A minibinder against a KTSC domain-containing protein

The binder covers a patch of β-strands and adjoining loops where hydrophobic side chains lie among arginines and histidines. The target is a KTSC domain-containing protein from Verrucomicrobiota, possibly just one domain of it. All structures and binding effects here are computed, and none should be taken as an experimental finding.

Target sequence: MPRQPVQSTAIAKIGYSKHRHILEIEFVNGAVYRYLDVPPAIYRGLMSAGSKAQFYDFNVKGHYRSIPIRPLQKQQVPAKNHSD

Starting binder, 93 residues: MIYEYYRTANVILFLVKSGDDLYVDVFTNDKKIYKAVAKYVAKKAKKYGVKKIVVEILPTPDEAEKKSAKLQFKELKKKKKLKKYKVKYIKNQ

In silico complex, binder last:
Amino acid sequence: MPRQPVQSTAIAKIGYSKHRHILEIEFVNGAVYRYLDVPPAIYRGLMSAGSKAQFYDFNVKGHYRSIPIRPLQKQQVPAKNHSD
Amino acid sequence: MIYEYYRTANVILFLVKSGDDLYVDVFTNDKKIYKAVAKYVAKKAKKYGVKKIVVEILPTPDEAEKKSAKLQFKELKKKKKLKKYKVKYIKNQ
Repeated sequence: MPRQPVQSTAIAKIGYSKHRHILEIEFVNGAVYRYLDVPPAIYRGLMSAGSKAQFYDFNVKGHYRSIPIRPLQKQQVPAKNHSD
Repeated sequence: MIYEYYRTANVILFLVKSGDDLYVDVFTNDKKIYKAVAKYVAKKAKKYGVKKIVVEILPTPDEAEKKSAKLQFKELKKKKKLKKYKVKYIKNQ
């Protein structure tokens, strides 16, 4: 899934899949996460936000199931549950 | 939608069932896993009753080899277990 560079102190790139409702975020530290069941409205709000880091913290983080695509942590727990 | 995520040392497999479609992202640099992936995807396609499988093969996050990823997709597509489905290749950008 292609990701677009954005202006943010915390977020480097953002991608979105309309067909799958997947928001993919690459952070400046190199971590990449996917967020599931993210409505297009949330993606549009994130892309238009004045502070993308703040929008993410308030509207995305903890609100949607997240999947690590590239975690930076050496200590890893077994992969998260499969849905349904 | 139904989301499935599976991670090993050699592959990340991410599936989304949406309507009659099964979307599959395969993050790997290892061609040895293609038979197992094709078998698993075919099993899920049968379970979910899908008509079309949309596959994207991606390098692992630490490696970006577009040419290698394209060759890996061609080999996965050749597996017999996937031939009865409409399989759409998505070119890596």

On the binder's first strand, Y3, Y5 and R7 hydrogen-bond to the target's backbone. On the second, F14 rests against target I22, R34 and L36. On the third, D25 forms salt bridges with target R20 and R34, and F27 touches target I69. Each variant is compared with the parent, the best design so far, which changes only when a variant beats it. Residues belong to the binder unless marked as the target's.

Variant 1. Say we engineer I2L/F14A/D62Q into the binder: gain, loss, or no real change in binding? Prediction: a large loss. The model finds no reliable placement for this binder. I2 and D62 have little or no target contact, so a plausible cause is alanine leaving a gap where F14 meets target I22, R34 and L36.

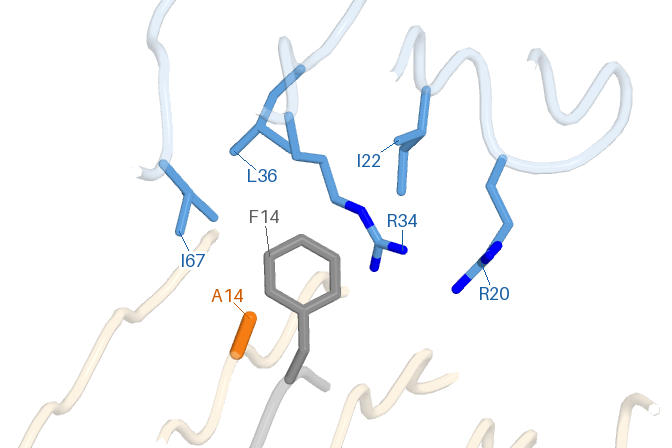
F14A beside target I22, R34 and L36, with the old side chain gray, the new one orange and target residues blue. Only one of the repeated predictions is pictured each time, with dashes for its possible hydrogen bonds; the text follows the consensus of the predictions, so the two can differ.

Variant 2. Is E56I worth synthesizing for tighter binding? Prediction: no, it probably binds worse. The pose becomes uncertain. E56, on the fourth strand, only grazes target M1, so its contacts do not explain the cost of trading a charge for a hydrophobic side chain.

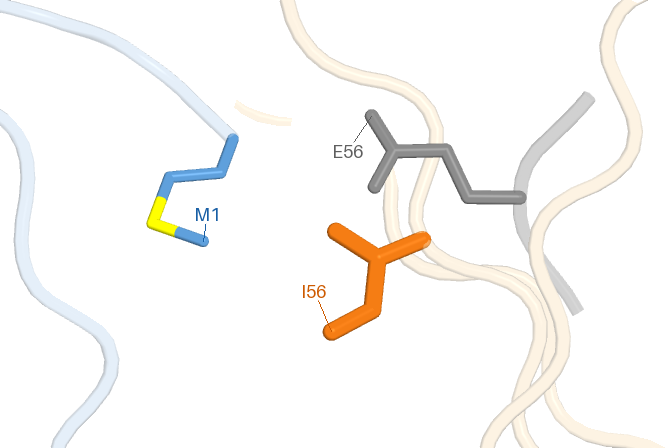
E56I near target M1, with the variant laid onto the parent's pose.

Variant 3. Is Y3L/Y6F/F14T a poorer binder than the parent? Prediction: yes, far poorer. No dependable complex emerges. Y3 hydrogen-bonds to target D37 and the backbone of target R20, which a leucine side chain cannot do, and threonine offers less hydrophobic surface than F14. Either could matter, while Y6 has no steady target contact.

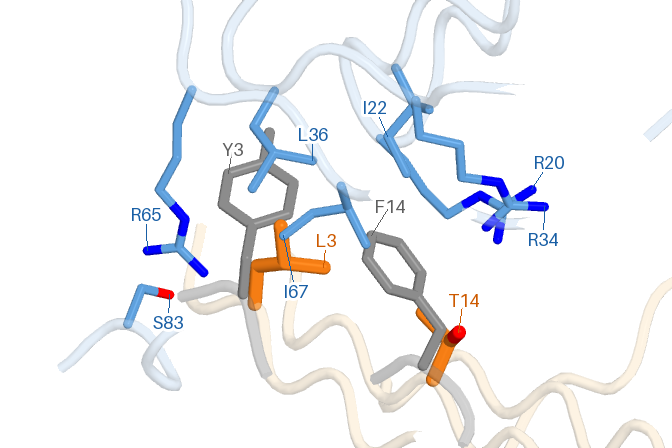
Y3L/F14T laid onto the parent's pose, near target R20, I22, R34 and L36.

Variant 4. What does Y5F/F14I/V16H do to affinity? Prediction: it lowers it sharply. The binder's position is left unresolved. Y5F removes the hydroxyl from a residue that hydrogen-bonds to the backbone of target P68, F14I removes a ring, and V16H puts a larger, polar group beside target R20. Their effects cannot be separated.

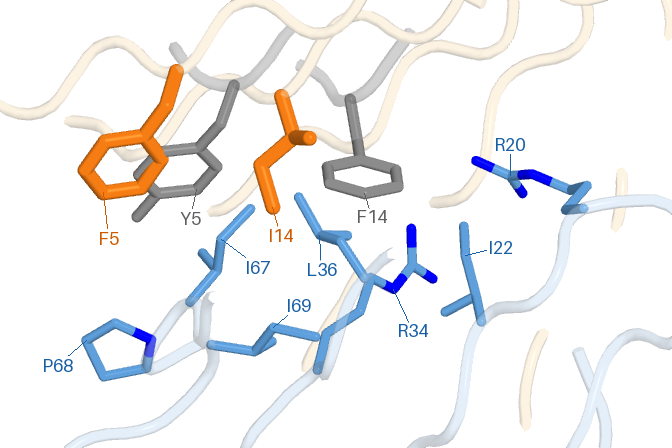
Y5F/F14I near target I22, L36, I67 and P68.

Variant 5. How does F14R/Y23W/L58F compare with the parent? Prediction: it probably underperforms. The docking is doubtful. Arginine brings positive charge near target R34, and tryptophan enlarges the ring lying against target H19 and R20, so repulsion or crowding may contribute. L58 only brushes target M1.

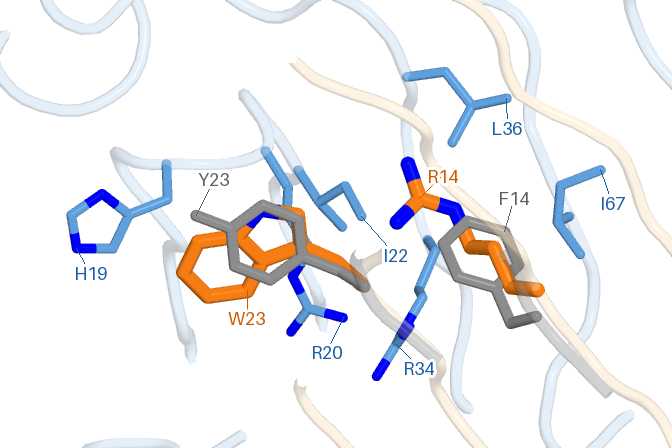
F14R/Y23W laid onto the parent's pose, near target H19, R20, I22 and R34.

Variant 6. True or false: E4N/F27Q/Q93V and the parent bind about equally? Prediction: true. The pose shifts, and Q27 meets target L72 where F27 met target I69. R7 gains target R70, I12 gains target L72, and V93 settles against target P2, while position 4 still makes no steady contact. The ring at 27 seems dispensable in this setting.

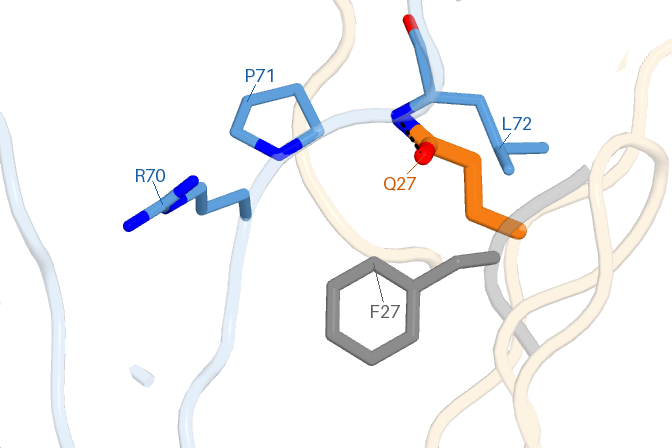
F27Q near target R70, P71 and L72, with the parent laid onto the new pose.

Variant 7. Suppose we introduce S18I: does binding rise, fall or hold? Prediction: no real change. Serine on the second strand hardly reaches target H19, whereas isoleucine lies against target H19 and R20 in a shifted pose. Added contact need not bring an advantage.

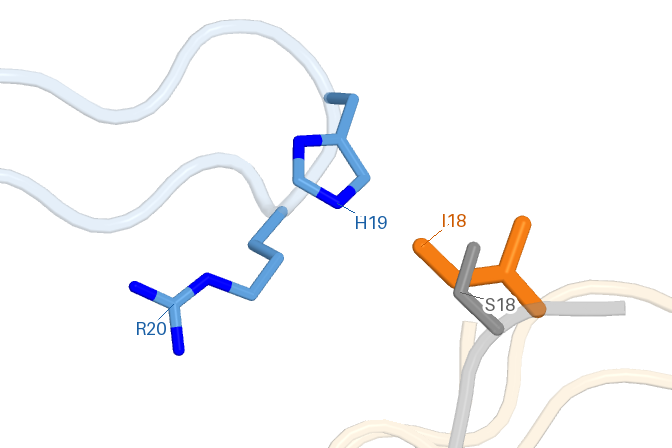
S18I beside target H19 and R20.

Variant 8. Would F14W/V16A/Y23H be worth making for a tighter grip? Prediction: no, it probably binds much worse. The model cannot settle on a complex. Tryptophan may crowd target I22 and L36, while alanine and histidine shrink the side chains that flank target R20.

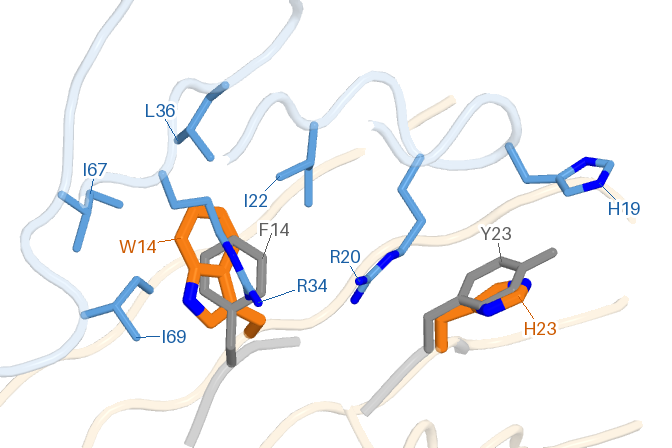
F14W/Y23H near target H19, R20, I22 and L36.

Variant 9. Does R7V/F14W/S18Y bind more poorly than the parent? Prediction: yes, by a wide margin. No trustworthy pose results. Valine cannot reproduce the hydrogen bond from R7 to the backbone of target P68, and tyrosine adds bulk near target H19. F14W recurs from variant 8, which makes it a suspect, though it is never tested alone.

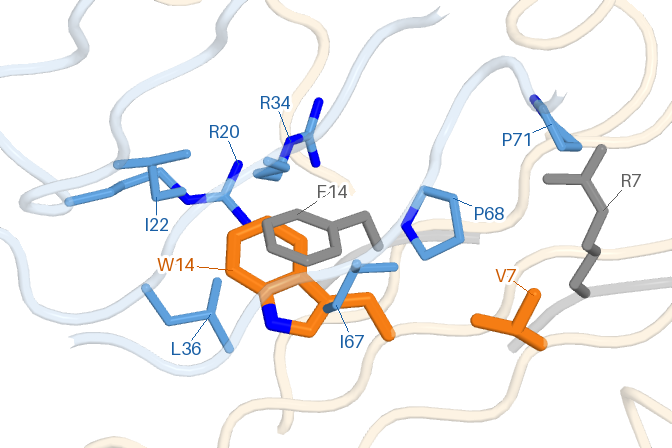
R7V/F14W near target I22, L36, P68 and P71.

Variant 10. What happens to affinity with F27D? Prediction: it rises. Aspartate gives up the ring's contact with target I69 and finds no steady partner. The binder shifts, however, and E56 now hydrogen-bonds to target S17 and H19. The benefit probably comes through this repositioning, and F27D becomes the parent.

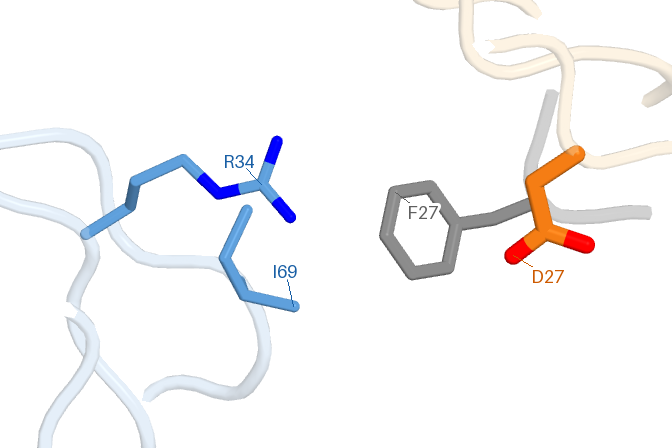
F27D near target R34 and I69.

Variant 11. How does F14I/L58Y/E65V fare against the new parent? Prediction: it probably underperforms. I14 keeps only target I67, which F14 also reaches in the parent. Y58 hydrogen-bonds to the backbone of target M1 and meets target R34, but loses target P2 and S17. V65, on the second helix, also loses target P2. As the pose moves, I12 gains target I69, while R7 and E56 lose hydrogen bonds.

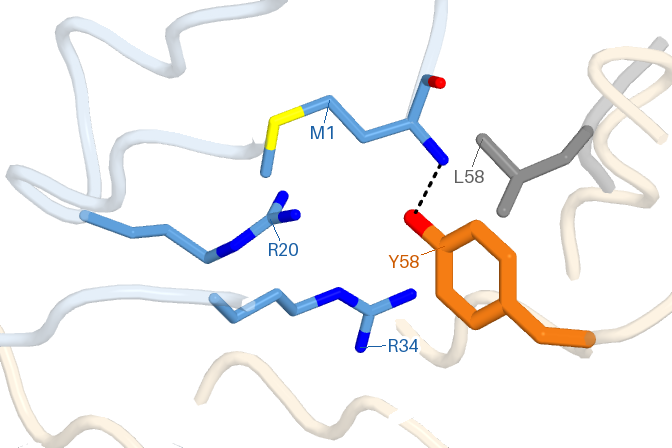
L58Y near target M1, R20 and R34, with the parent laid onto the new pose.

Variant 12. True or false: D25Y/L58M/P59M binds about as well as the parent? Prediction: false, it binds far worse. Its placement is unreliable. Tyrosine removes the negative charge that pairs with target R20 and R34, the likeliest explanation, although the two methionines also alter positions near the target's N-terminus.

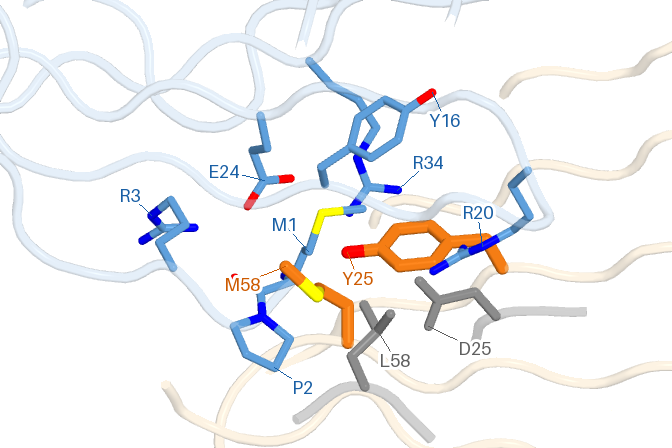
D25Y/L58M laid onto the parent's pose, near target M1, P2, R20 and R34.

Variant 13. Say we build M1G/V16G/Q93N: gain, loss, or little change? Prediction: a large loss. No convincing arrangement appears. The glycines strip away side chains that cover target R20 and H21, and glycine may also loosen the second strand. Q93 bonds to target K18 through its backbone, which asparagine could in principle still do.

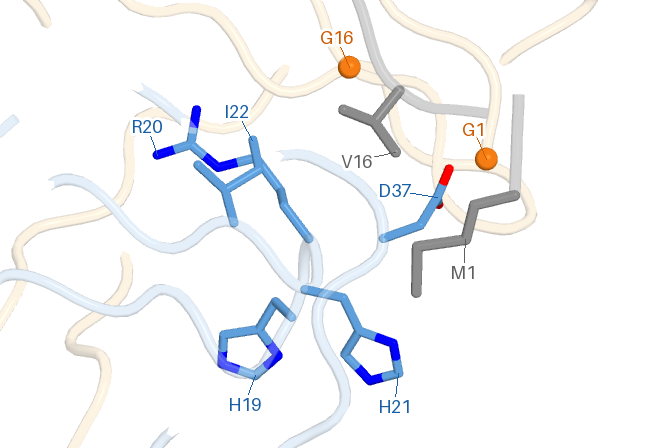
M1G/V16G near target H19, R20 and H21.

Variant 14. Is M1G/L15P/V16G a good candidate to synthesize for stronger binding? Prediction: no, it probably binds far worse. The pose is again indeterminate. The same glycines uncover target R20 and H21. L15 has no steady target contact, but proline lacks the backbone NH used in strand pairing and may disturb the fold.

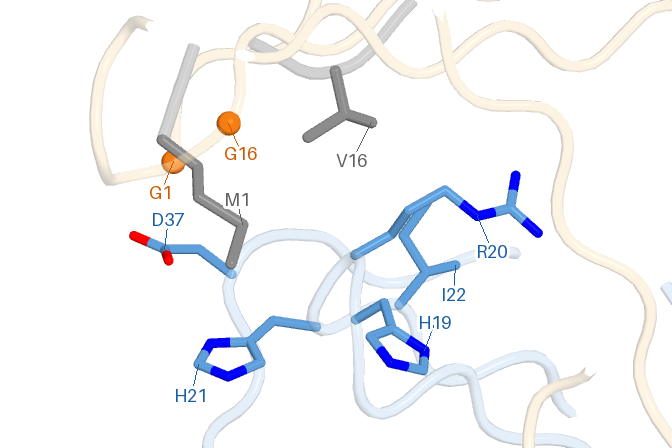
M1G/V16G laid onto the parent's pose, near target H19, R20 and H21.

Variant 15. Is I12L/F14I/Q93L a poorer binder than the parent? Prediction: no, it is a better one. I14 lets go of target I22, R34 and L36 but keeps target I67, where L12 now joins it. Position 93 loses its bond to target K18. In the shifted pose, E56 leaves target S17 for a salt bridge with target R34 and a hydrogen bond to the backbone of target M1. F14I also appears in variants 4 and 11, so its value seems to depend on its companions. All three substitutions carry forward.

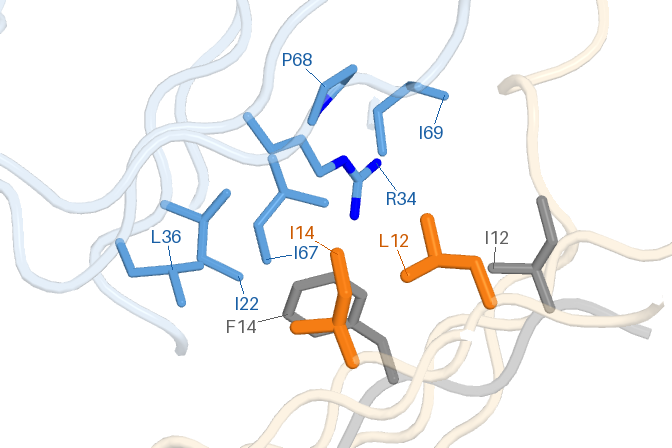
I12L/F14I near target I22, L36, I67 and I69.

Variant 16. What does D27F/E65V/Q72H do to affinity? Prediction: it raises it greatly. D27 only skims target I69 and R70, whereas the restored ring lies against target R34, I69 and L72. The binder moves: R7 hydrogen-bonds to the backbone of target L72, L93 engages target R3 and R70, and E56 loses its salt bridges. Neither V65 nor H72, both on the second helix, contacts the target steadily, so the ring is the likeliest contributor. This becomes the parent.

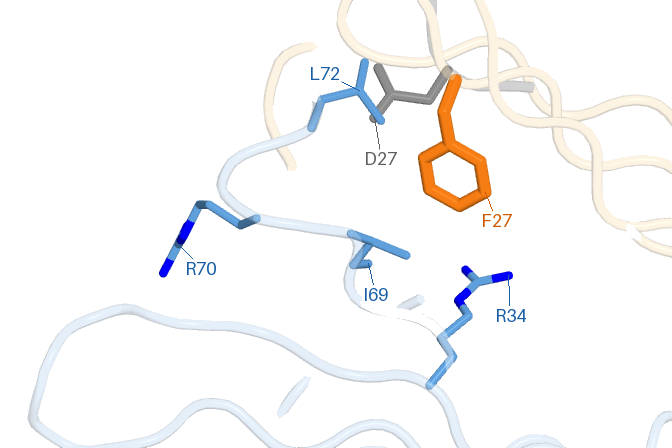
D27F among target R34, I69, R70 and L72.

Variant 17. How does A9Q measure up to this parent? Prediction: it probably matches it. A9 sits in a loop just within reach of target Q73, and glutamine finds no lasting partner. Y23 loses contact with target H19, at no evident cost.

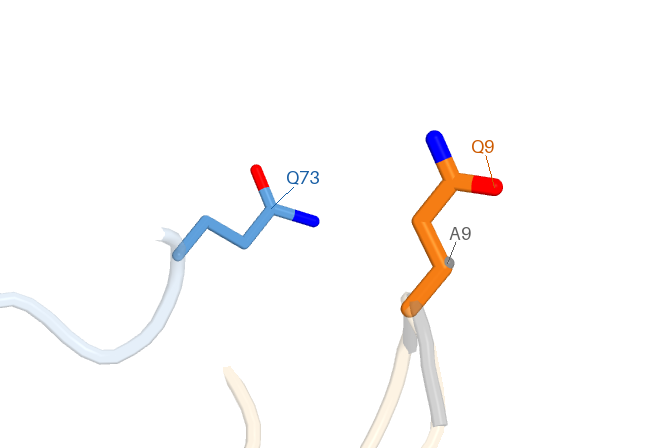
A9Q near target Q73.

Variant 18. True or false: Y23F/F27W/L93Y and the parent bind about equally? Prediction: false, the variant binds far worse. F23 still lies against target H19 and R20, but W27 retains only target L72, and Y93 loses target R3, R70 and L72. The larger rings may fit poorly. In the shifted pose, new bonds from S18 to target H19 and from E56 to target R34 do not compensate.

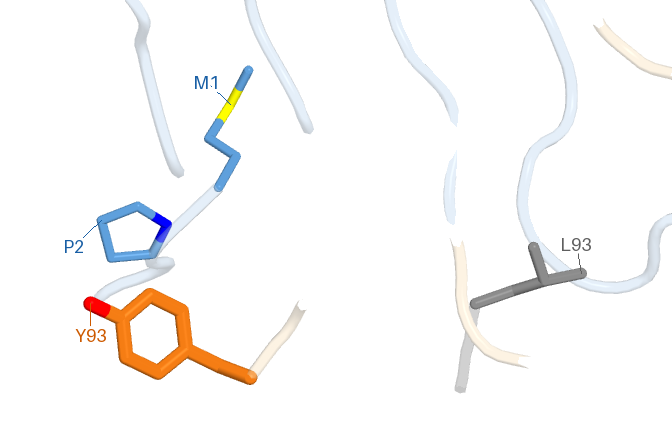
L93Y near target M1 and P2, with the parent laid onto the new pose.

Variant 19. Suppose we make F27E: gain, loss, or no real change? Prediction: a large loss. Glutamate scarcely reaches target I69 and leaves target R34 and L72. The pose shifts, R7 and L93 lose hydrogen bonds, and L12 loses target I67, although E56 regains polar contacts. Compare variants 6 and 10: the ring seems expendable when it touches only target I69, but important once it sits among target R34, I69 and L72.

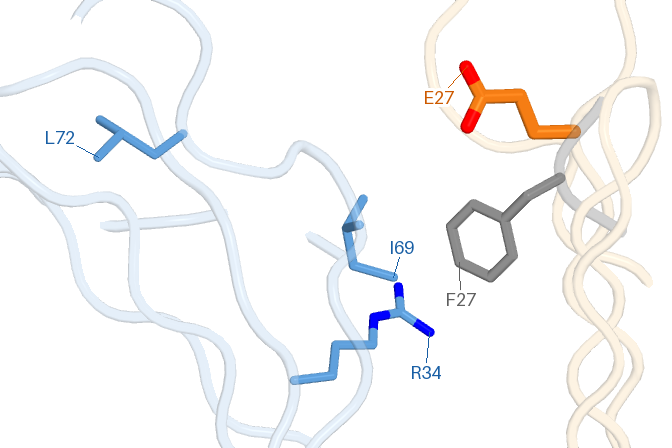
F27E near target R34, I69 and L72.

The best design overall is variant 16, which carries I12L/F14I/E65V/Q72H/Q93L relative to the start, with F27 restored. It is predicted to bind far better than the starting design, and its modelled interface is confident.

Final sequence: MIYEYYRTANVLLILVKSGDDLYVDVFTNDKKIYKAVAKYVAKKAKKYGVKKIVVEILPTPDEAVKKSAKLHFKELKKKKKLKKYKVKYIKNL

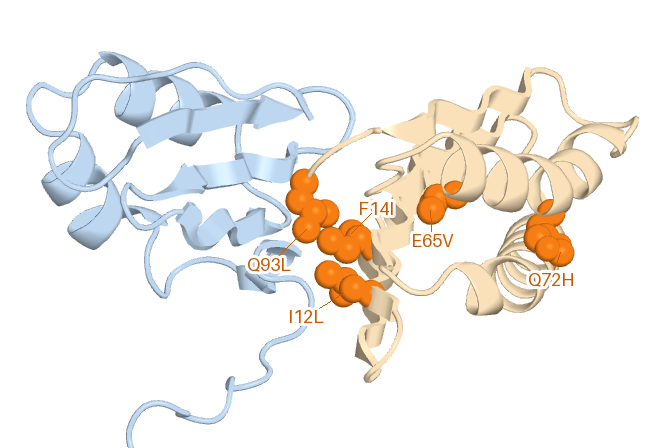
The final complex, with the target pale blue, the binder pale orange and side chains that differ from the start as orange spheres.

What does this target want from a binder? The predictions favor hydrophobic cover for its I67, I69 and L72: aliphatic L12 and I14 against target I67, phenylalanine at 27 against target R34, I69 and L72, and L93 against target R70 and L72. They also favor an acid at 25 between target R20 and R34, with M1, V16 and Y23 packed around target R20. Along the first strand, Y3 and R7 supply hydrogen bonds to the target's backbone, and Y5 supplies one to target R65. Of these positions only 27 is tested alone, so the other preferences are inferences from contacts and combined substitutions.

The predictions argue against an acid at 27 once the ring is seated, and against isoleucine at 56 in the starting design. Less directly, they disfavor glycines at 1 and 16, loss of the charge at 25, very small, polar or oversized residues at 14, and larger rings at 27 and 93. Substitutions at the rim, such as S18I and A9Q, are expected to change little.